The starting design is a helical minibinder of 80 residues. It lies with its third helix across the target, a phage head-tail adapter protein from Staphylococcaceae, while its first and second helices reach the edges of the site.

Target sequence: MFDYMNEYPHTIEYGSIQKVGKYPNQKEGFVATGKVQGFMDTLNSFEQLQFHQMNMTVSRSLFTPYTFKFNPKKTYFKYDDKVYQCVSDLNDQGGMNEVNQTMLQVTNYGQD

Starting design: DEEEKKKVIKTLIKMKKIMLKEVLKLKDSPEKDIIKEYIEQEIKEAKEALASGPGKDEVVPLMMAYHVVKRLLKKLKKKQ

In the middle of the third helix, binder M63, M64 and H67 meet a largely nonpolar surface that includes target F51, M54 and M103. Further along, binder K70, K74 and K75 pair with target E47, D41 and E7. The first helix rests against target F46, Q50, Q53 and M54, and the second reaches target F2 and Y4.

All structures and binding effects here come from a computer model's assessment of the interface, and none has been measured. Each mutant is built on the current lead and compared with it, beginning with the starting design.

The first mutant has two replacements, K to Y at position 70 and K to E at position 74. Binder K70 forms a salt bridge with target E47 and a hydrogen bond to the backbone of target T42, while K74 pairs with target D41. Predicted binding is far weaker than that of the current lead, and the model cannot place the mutant reliably. Both salt bridges are forfeited, and a glutamate near target D41 could add repulsion.

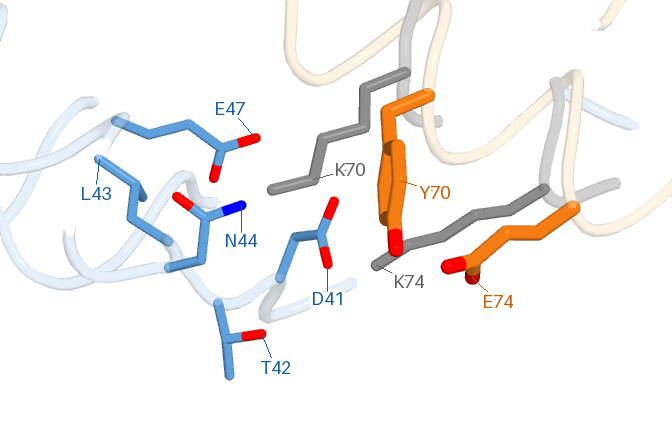
K to Y at 70 and K to E at 74, overlaid on the lead's pose near target D41, T42 and E47, with old side chains gray, new ones orange and target residues blue. In every panel, a dashed line is a polar contact in that particular model; the description keeps to bonds found in a majority of the models.

Next come M to Y at position 15 and M to S at position 64. Binder M15 touches target F46, while M64 lies against target Q101 and M103 and hydrogen-bonds to Q101 through its backbone. Interaction is predicted to be strongly disfavoured, with no dependable pose. Serine could leave a hollow where methionine sat, or tyrosine could crowd target F46.

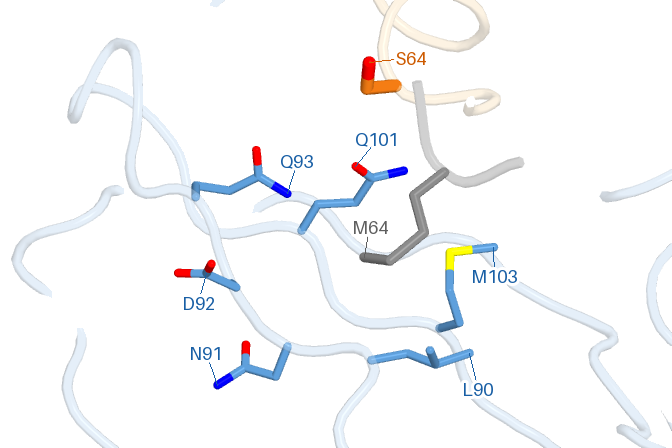
M to S at 64, overlaid on the lead's pose near target N91, Q101 and M103.

Now take K to G at position 75. This lysine rests on target Y4 and forms a salt bridge with target E7. The replacement makes for a worse binder in the model. Glycine only grazes Y4, so the loss probably reflects the missing charge pair and packing, perhaps along with glycine's tendency to loosen a helix.

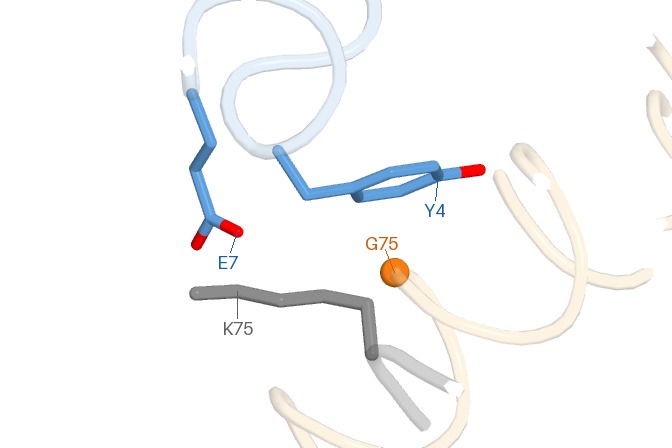
K to G at 75, beside target Y4 and E7.

K to Y at position 70 returns on its own, again removing the lysine that engages target T42 and E47. It makes predicted binding stronger, and this mutant becomes the current lead. The tyrosine lies against target N44, and binder L12 and Y66 gain contact with target F46, although a few contacts elsewhere lapse. A slight reseating may outweigh the lost salt bridge. The result also points to the glutamate at 74 as the liability in the first mutant, at least alongside Y70.

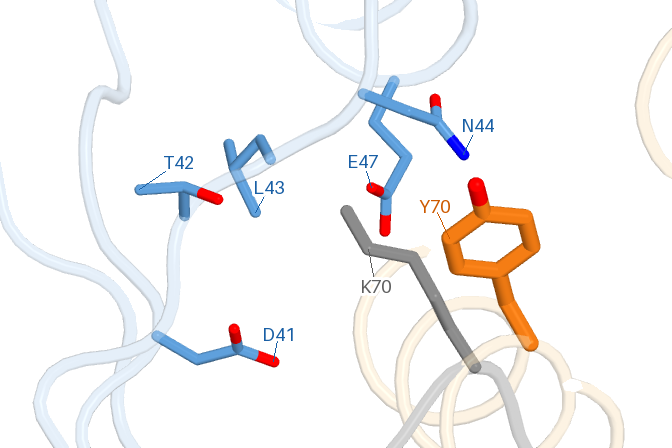
K to Y at 70, with target T42, N44 and E47.

The next mutant combines V to L at position 60 with M to N at position 64. Binder V60 touches target M56, and M64 now nestles among target S88, N91, Q101, T102 and M103. Its computed binding is much weaker than the lead's, and its placement is uncertain. As with serine, a short polar residue at 64 may fill this pocket poorly, though the larger residue at 60 could contribute.

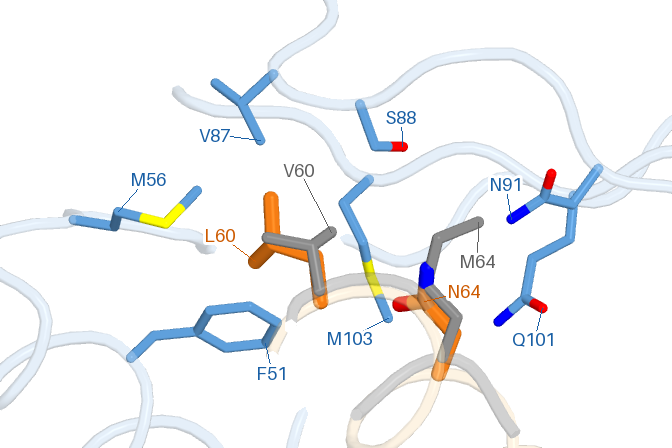
M to N at 64 and V to L at 60, overlaid on the lead's pose near target M56, Q101 and M103.

Consider I to E at position 34 with Y to F at position 66. Binder I34 touches target F2, and Y66 sits against target F46 and E47. Under these replacements, interaction is expected to be favoured, and both are carried forward. E34 reaches target M1, F66 keeps the tyrosine's partners, and binder M63 regains target M54 while leaving E47. The hydroxyl at 66 had already lost its original hydrogen bond to E47, so it may have been dispensable. Either replacement could account for the gain.

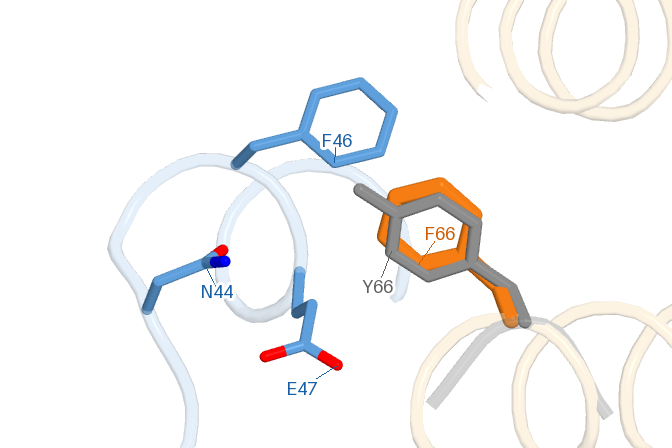
Y to F at 66, near target N44, F46 and E47.

Then we have M to Y at position 63 and L to Q at position 72. Binder M63 fits against target Q50, F51 and M54, and L72 covers target F2, Y4 and M5. The pair makes for a far worse predicted binder, with no trustworthy arrangement of the two chains. A rigid ring may not fit where methionine bends into place, and glutamine brings a polar amide to a greasy patch.

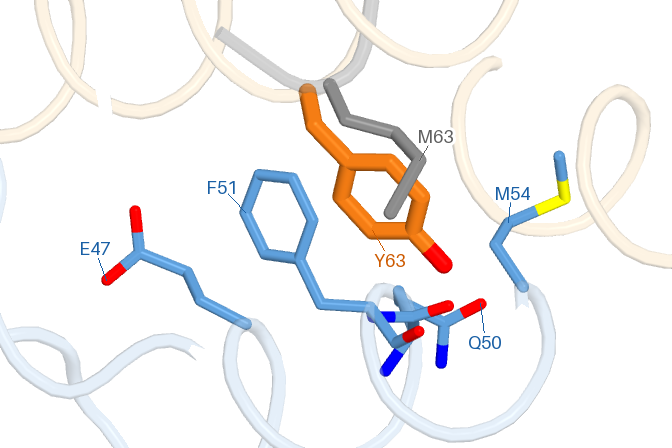
M to Y at 63, overlaid on the lead's pose beside target Q50, F51 and M54.

Another mutant carries T to E at position 11 and Y to R at position 38. Binder T11 touches target F46, while Y38 leans on target F2 and hydrogen-bonds to target Q93. Together they make modelled binding stronger, and both join the current lead. E11 still touches F46, but R38 has no lasting contact with the target, so the contacts do not explain the gain. Glutamate does suit a helix better than threonine, which might help.

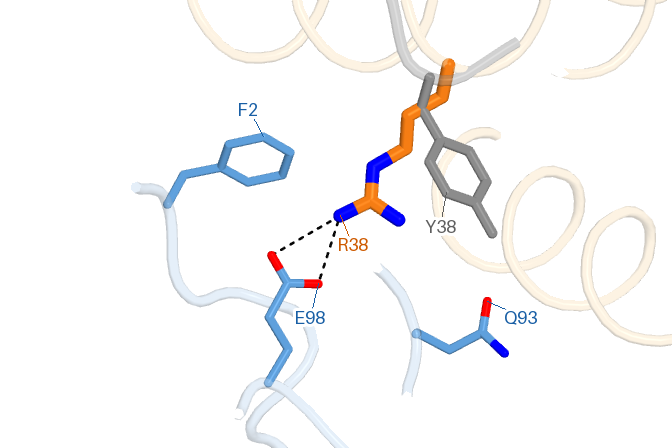
Y to R at 38, with target F2, Q93 and E98.

We turn to V to L at position 8 and M to L at position 63. Binder V8 touches target Q53 and M54, and M63 meets target Q50, F51 and M54. This mutant is predicted to bind more weakly than the lead. L8 adds packing and a backbone hydrogen bond with target Q50, while L63 trades target M54 for E47. Binder K5 loses target M54 and E11 loses target F46, suggesting that the first helix shifts unfavourably despite the new contacts.

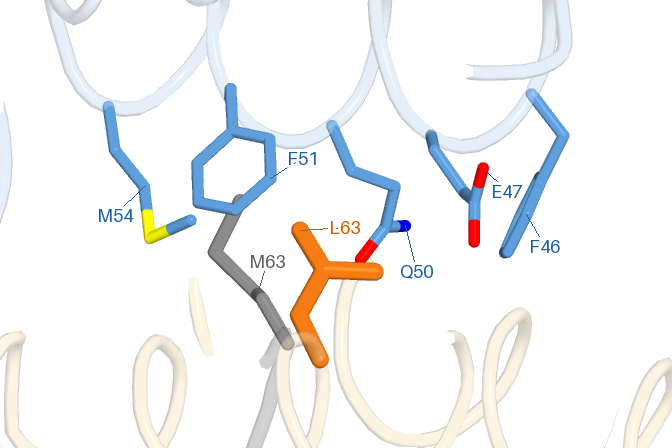
M to L at 63, among target E47, Q50, F51 and M54.

P to K at position 30 and A to R at position 46 both alter second-helix residues that have no regular contact with the target. Interaction is heavily disfavoured in the prediction, and no convincing pose emerges. Lost contacts cannot explain this. The proline may help start the helix and the alanine may allow close packing within the binder, so a disturbed fold is plausible.

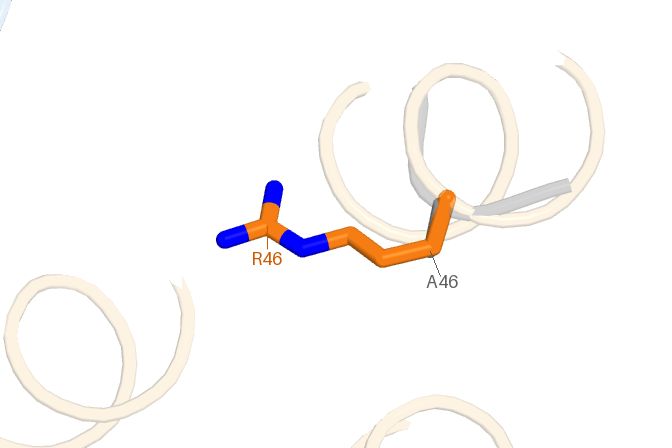
A to R at binder position 46, overlaid on the lead's pose, with no target residue near enough to draw.

The following mutant has H to R at position 67 and Y to M at position 70. Binder H67 hydrogen-bonds to target D41 and E47 and fits among target L43, S61 and F63, while Y70 touches target N44. The model finds this a much worse binder. R67 forms salt bridges to both acids and a hydrogen bond to target Q101, but lacks the histidine's packing, and M70 makes no sustained contact. Binder V8 and L12 also lose their partners. The new charge pairs apparently cannot compensate for the fit lost with the two rings.

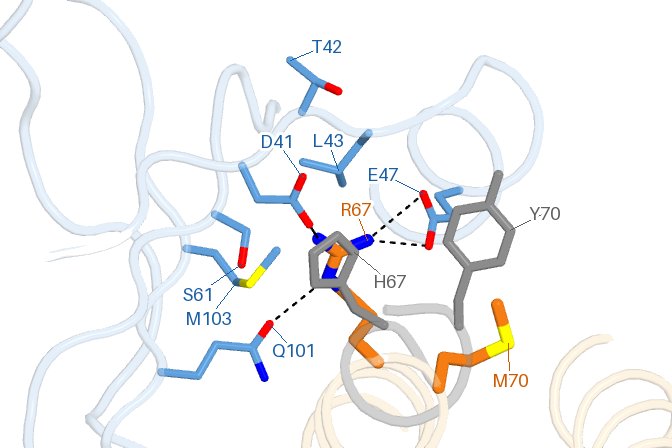
H to R at 67 and Y to M at 70, near target D41, E47 and Q101.

Now M to L at position 63 is tested alone, at the site bordered by target Q50, F51 and M54. It leaves predicted binding about the same, and the lead is kept. Leucine holds Q50 and F51 but misses M54, and binder V8 and Y70 each lose a contact. A similarly sized aliphatic residue seems adequate here, which casts suspicion on L8 in the earlier pairing.

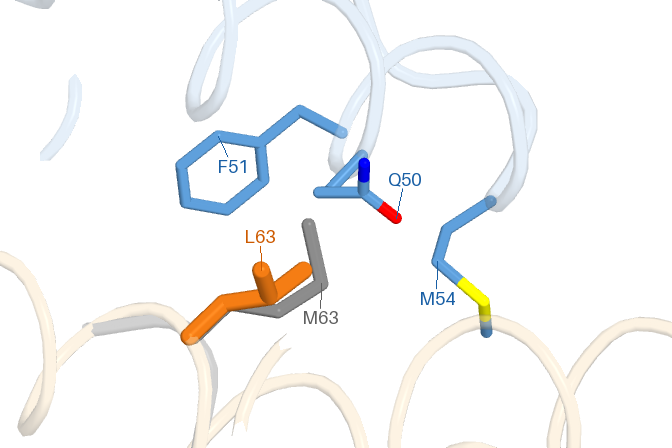
M to L at 63, beside target Q50, F51 and M54.

V to L at position 8 is next paired with M to L at position 19. Binder V8 meets target Q53 and M54, whereas M19 has no consistent target partner. Computed binding is weaker than the lead's. L19 stays out of the interface, L8 again adds target Q50, and binder K5 again loses target M54. The repetition suggests that leucine is too bulky at 8, although it is never tested alone.

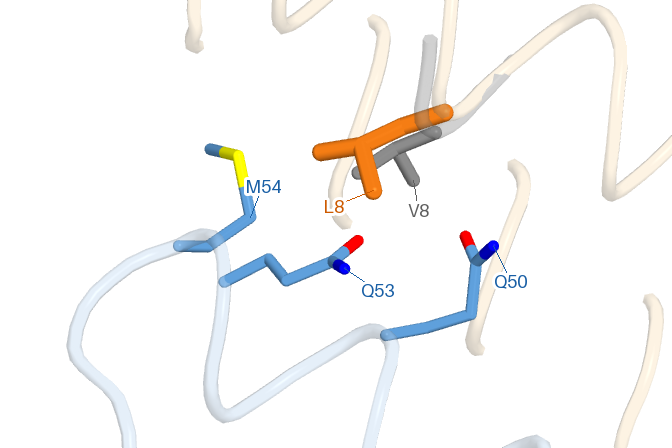
V to L at 8, with target Q50, Q53 and M54.

F to G at position 66 removes the ring that lies against target F46 and E47. Interaction is expected to be disfavoured. Glycine scarcely reaches E47, and binder E11 and L12 lose target F46 too, with L12 moving to target Q50. The ring probably supports a cluster around F46, and glycine may also destabilize the helix.

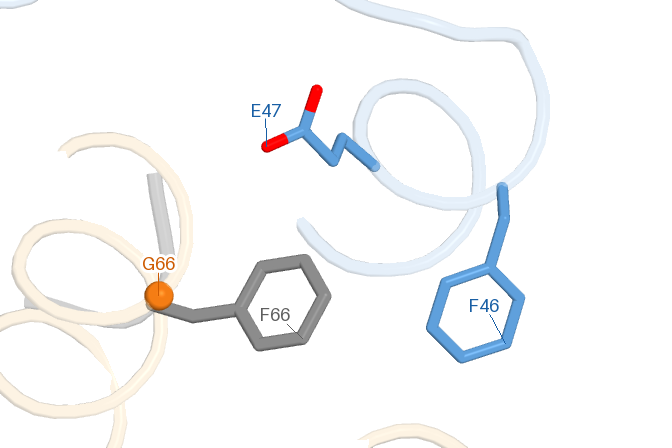
F to G at 66, beside target F46 and E47.

At the edges of the site we have K to I at position 5 and E to W at position 31. Binder K5 touches target M54, and E31 touches target F2. These make for an essentially unchanged binder in the prediction, and neither is kept. I5 retains M54 and W31 lies against target M1 and Y4, while binder K56 gains contacts and M63 and V68 each give one up. Extra hydrophobic surface at the rim seems to offer little net benefit.

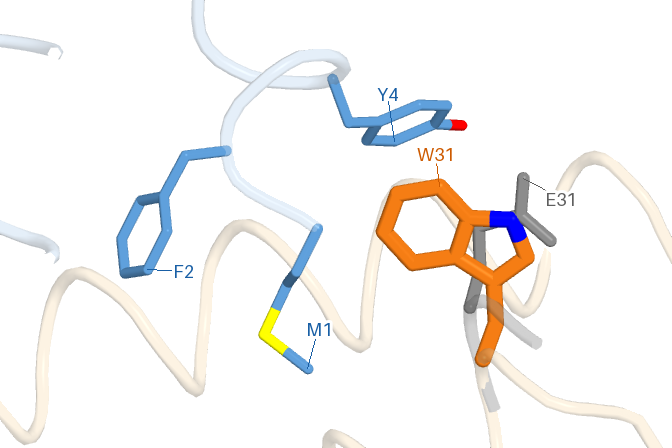
E to W at 31, near target M1, F2 and Y4.

Back in the third helix come M to I at position 64 and R to P at position 71. Binder M64 occupies the pocket by target Q101 and M103, and R71 lies across target F39 and F63. They make predicted binding far weaker, leaving the pose unresolved. Proline lacks the backbone hydrogen a helix needs and is a likely cause, though branched isoleucine may also fit the pocket badly.

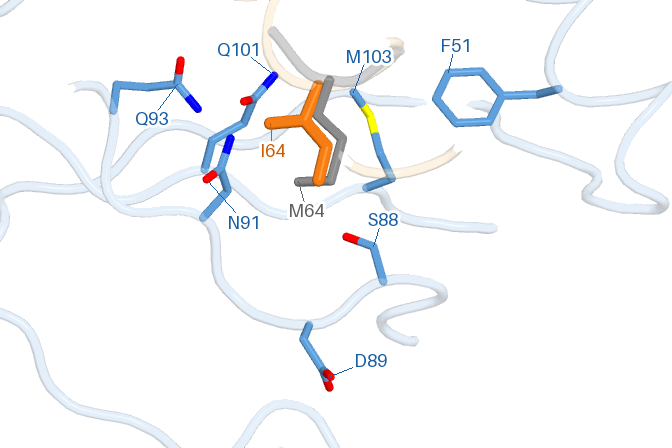
M to I at 64, overlaid on the lead's pose near target N91, Q101 and M103.

In the first helix, take K to R at position 5 and L to V at position 12, where the old residues touch target M54 and F46 respectively. Modelled binding falls far below the lead's, with no credible placement. Both replacements look mild, and the cause is unclear. Since position 5 accepted isoleucine in another pairing, the shorter, less helix-friendly valine at 12 is a reasonable suspect.

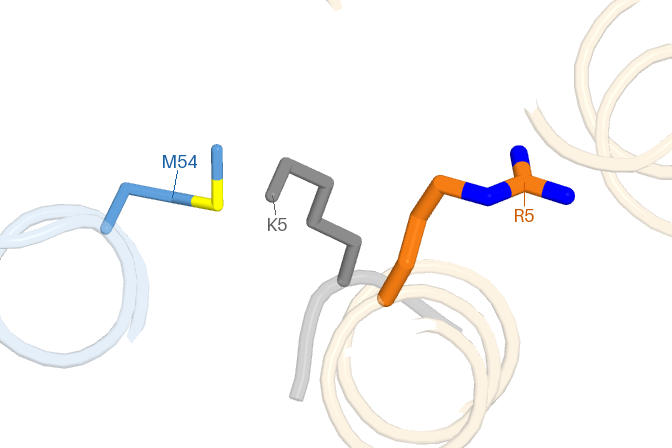
K to R at 5, overlaid on the lead's pose beside target M54.

V to Y at position 8 and K to V at position 56 replace two residues that both touch target M54, with V8 also meeting target Q53. Interaction is predicted to be sharply disfavoured, and the model settles on no reliable complex. Crowding by tyrosine would agree with the leucine results at 8, but the replacement at 56 may share the blame.

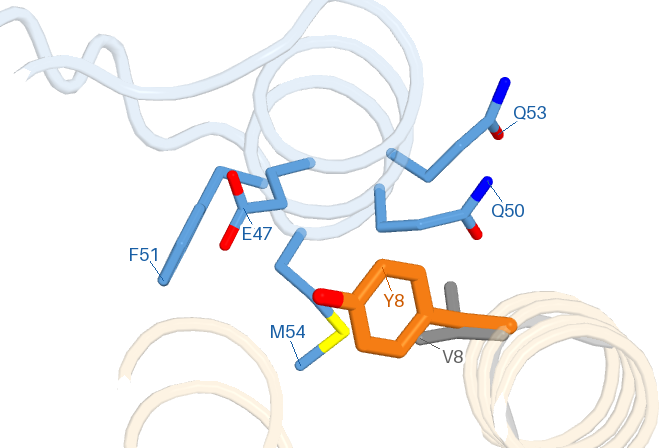
V to Y at 8, overlaid on the lead's pose near target Q50, Q53 and M54.

Now consider E to N at position 11 and L to I at position 72. Binder E11 touches target F46, and L72 rests on target Y4 and M5. The pair makes for a predicted binder on par with the lead, and is not carried forward. N11 keeps F46 and adds a hydrogen bond to target Q50, while I72 keeps its partners and adds target F2. The polar and nonpolar characters of the two sites are preserved, which may explain the tolerance.

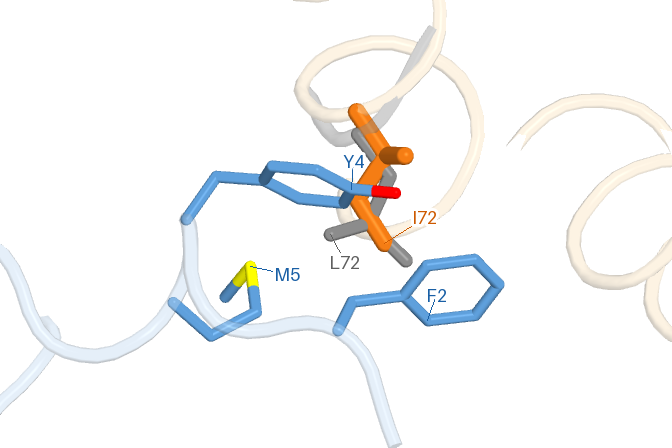
L to I at 72, with target F2, Y4 and M5.

The best design overall therefore carries five replacements: T to E at position 11, I to E at 34, Y to R at 38, Y to F at 66 and K to Y at 70. It is predicted to bind far better than the starting design, with a confidently modelled interface.

Final design: DEEEKKKVIKELIKMKKIMLKEVLKLKDSPEKDEIKERIEQEIKEAKEALASGPGKDEVVPLMMAFHVVYRLLKKLKKKQ

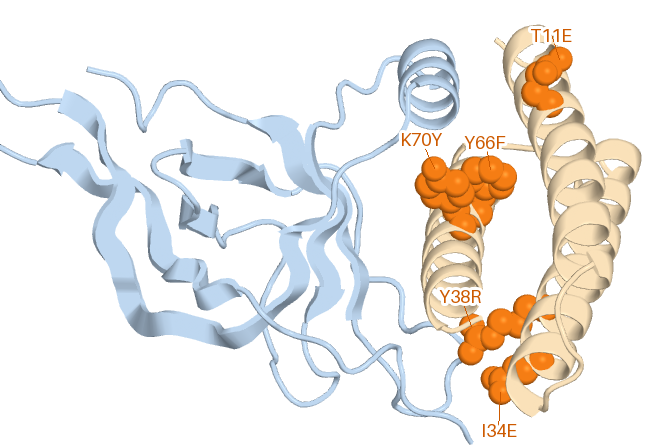
The whole final complex, with the target pale blue, the binder pale orange and the side chains that differ from the start as orange spheres.

For this target, the predictions favor an unbroken third helix with closely fitting side chains. The clearest evidence, from single replacements, supports tyrosine at binder position 70 by target N44, an aromatic ring at 66 against target F46 and E47, and lysine at 75 reaching target Y4 and E7. Position 63 takes methionine or leucine against target Q50 and F51.

Paired replacements give less certain support for keeping binder M64 in the pocket by target Q101 and M103, H67 between target D41 and E47, R71 over target F39 and F63, and leucine or isoleucine at 72. On the first helix, the predictions favor a small valine at 8 by target M54 and leucine at 12 against target F46, while positions 5, 11 and 31 appear more permissive.

The things to avoid, on the same computed evidence, are glycine or proline in the binding helix, short polar residues at 64, bulk at 8, and an acid at 74 near target D41. Binder P30 and A46 are also best left alone, even though they lie outside the interface. Added salt bridges and hydrogen bonds do not by themselves improve predicted binding, so the packing around them deserves attention first.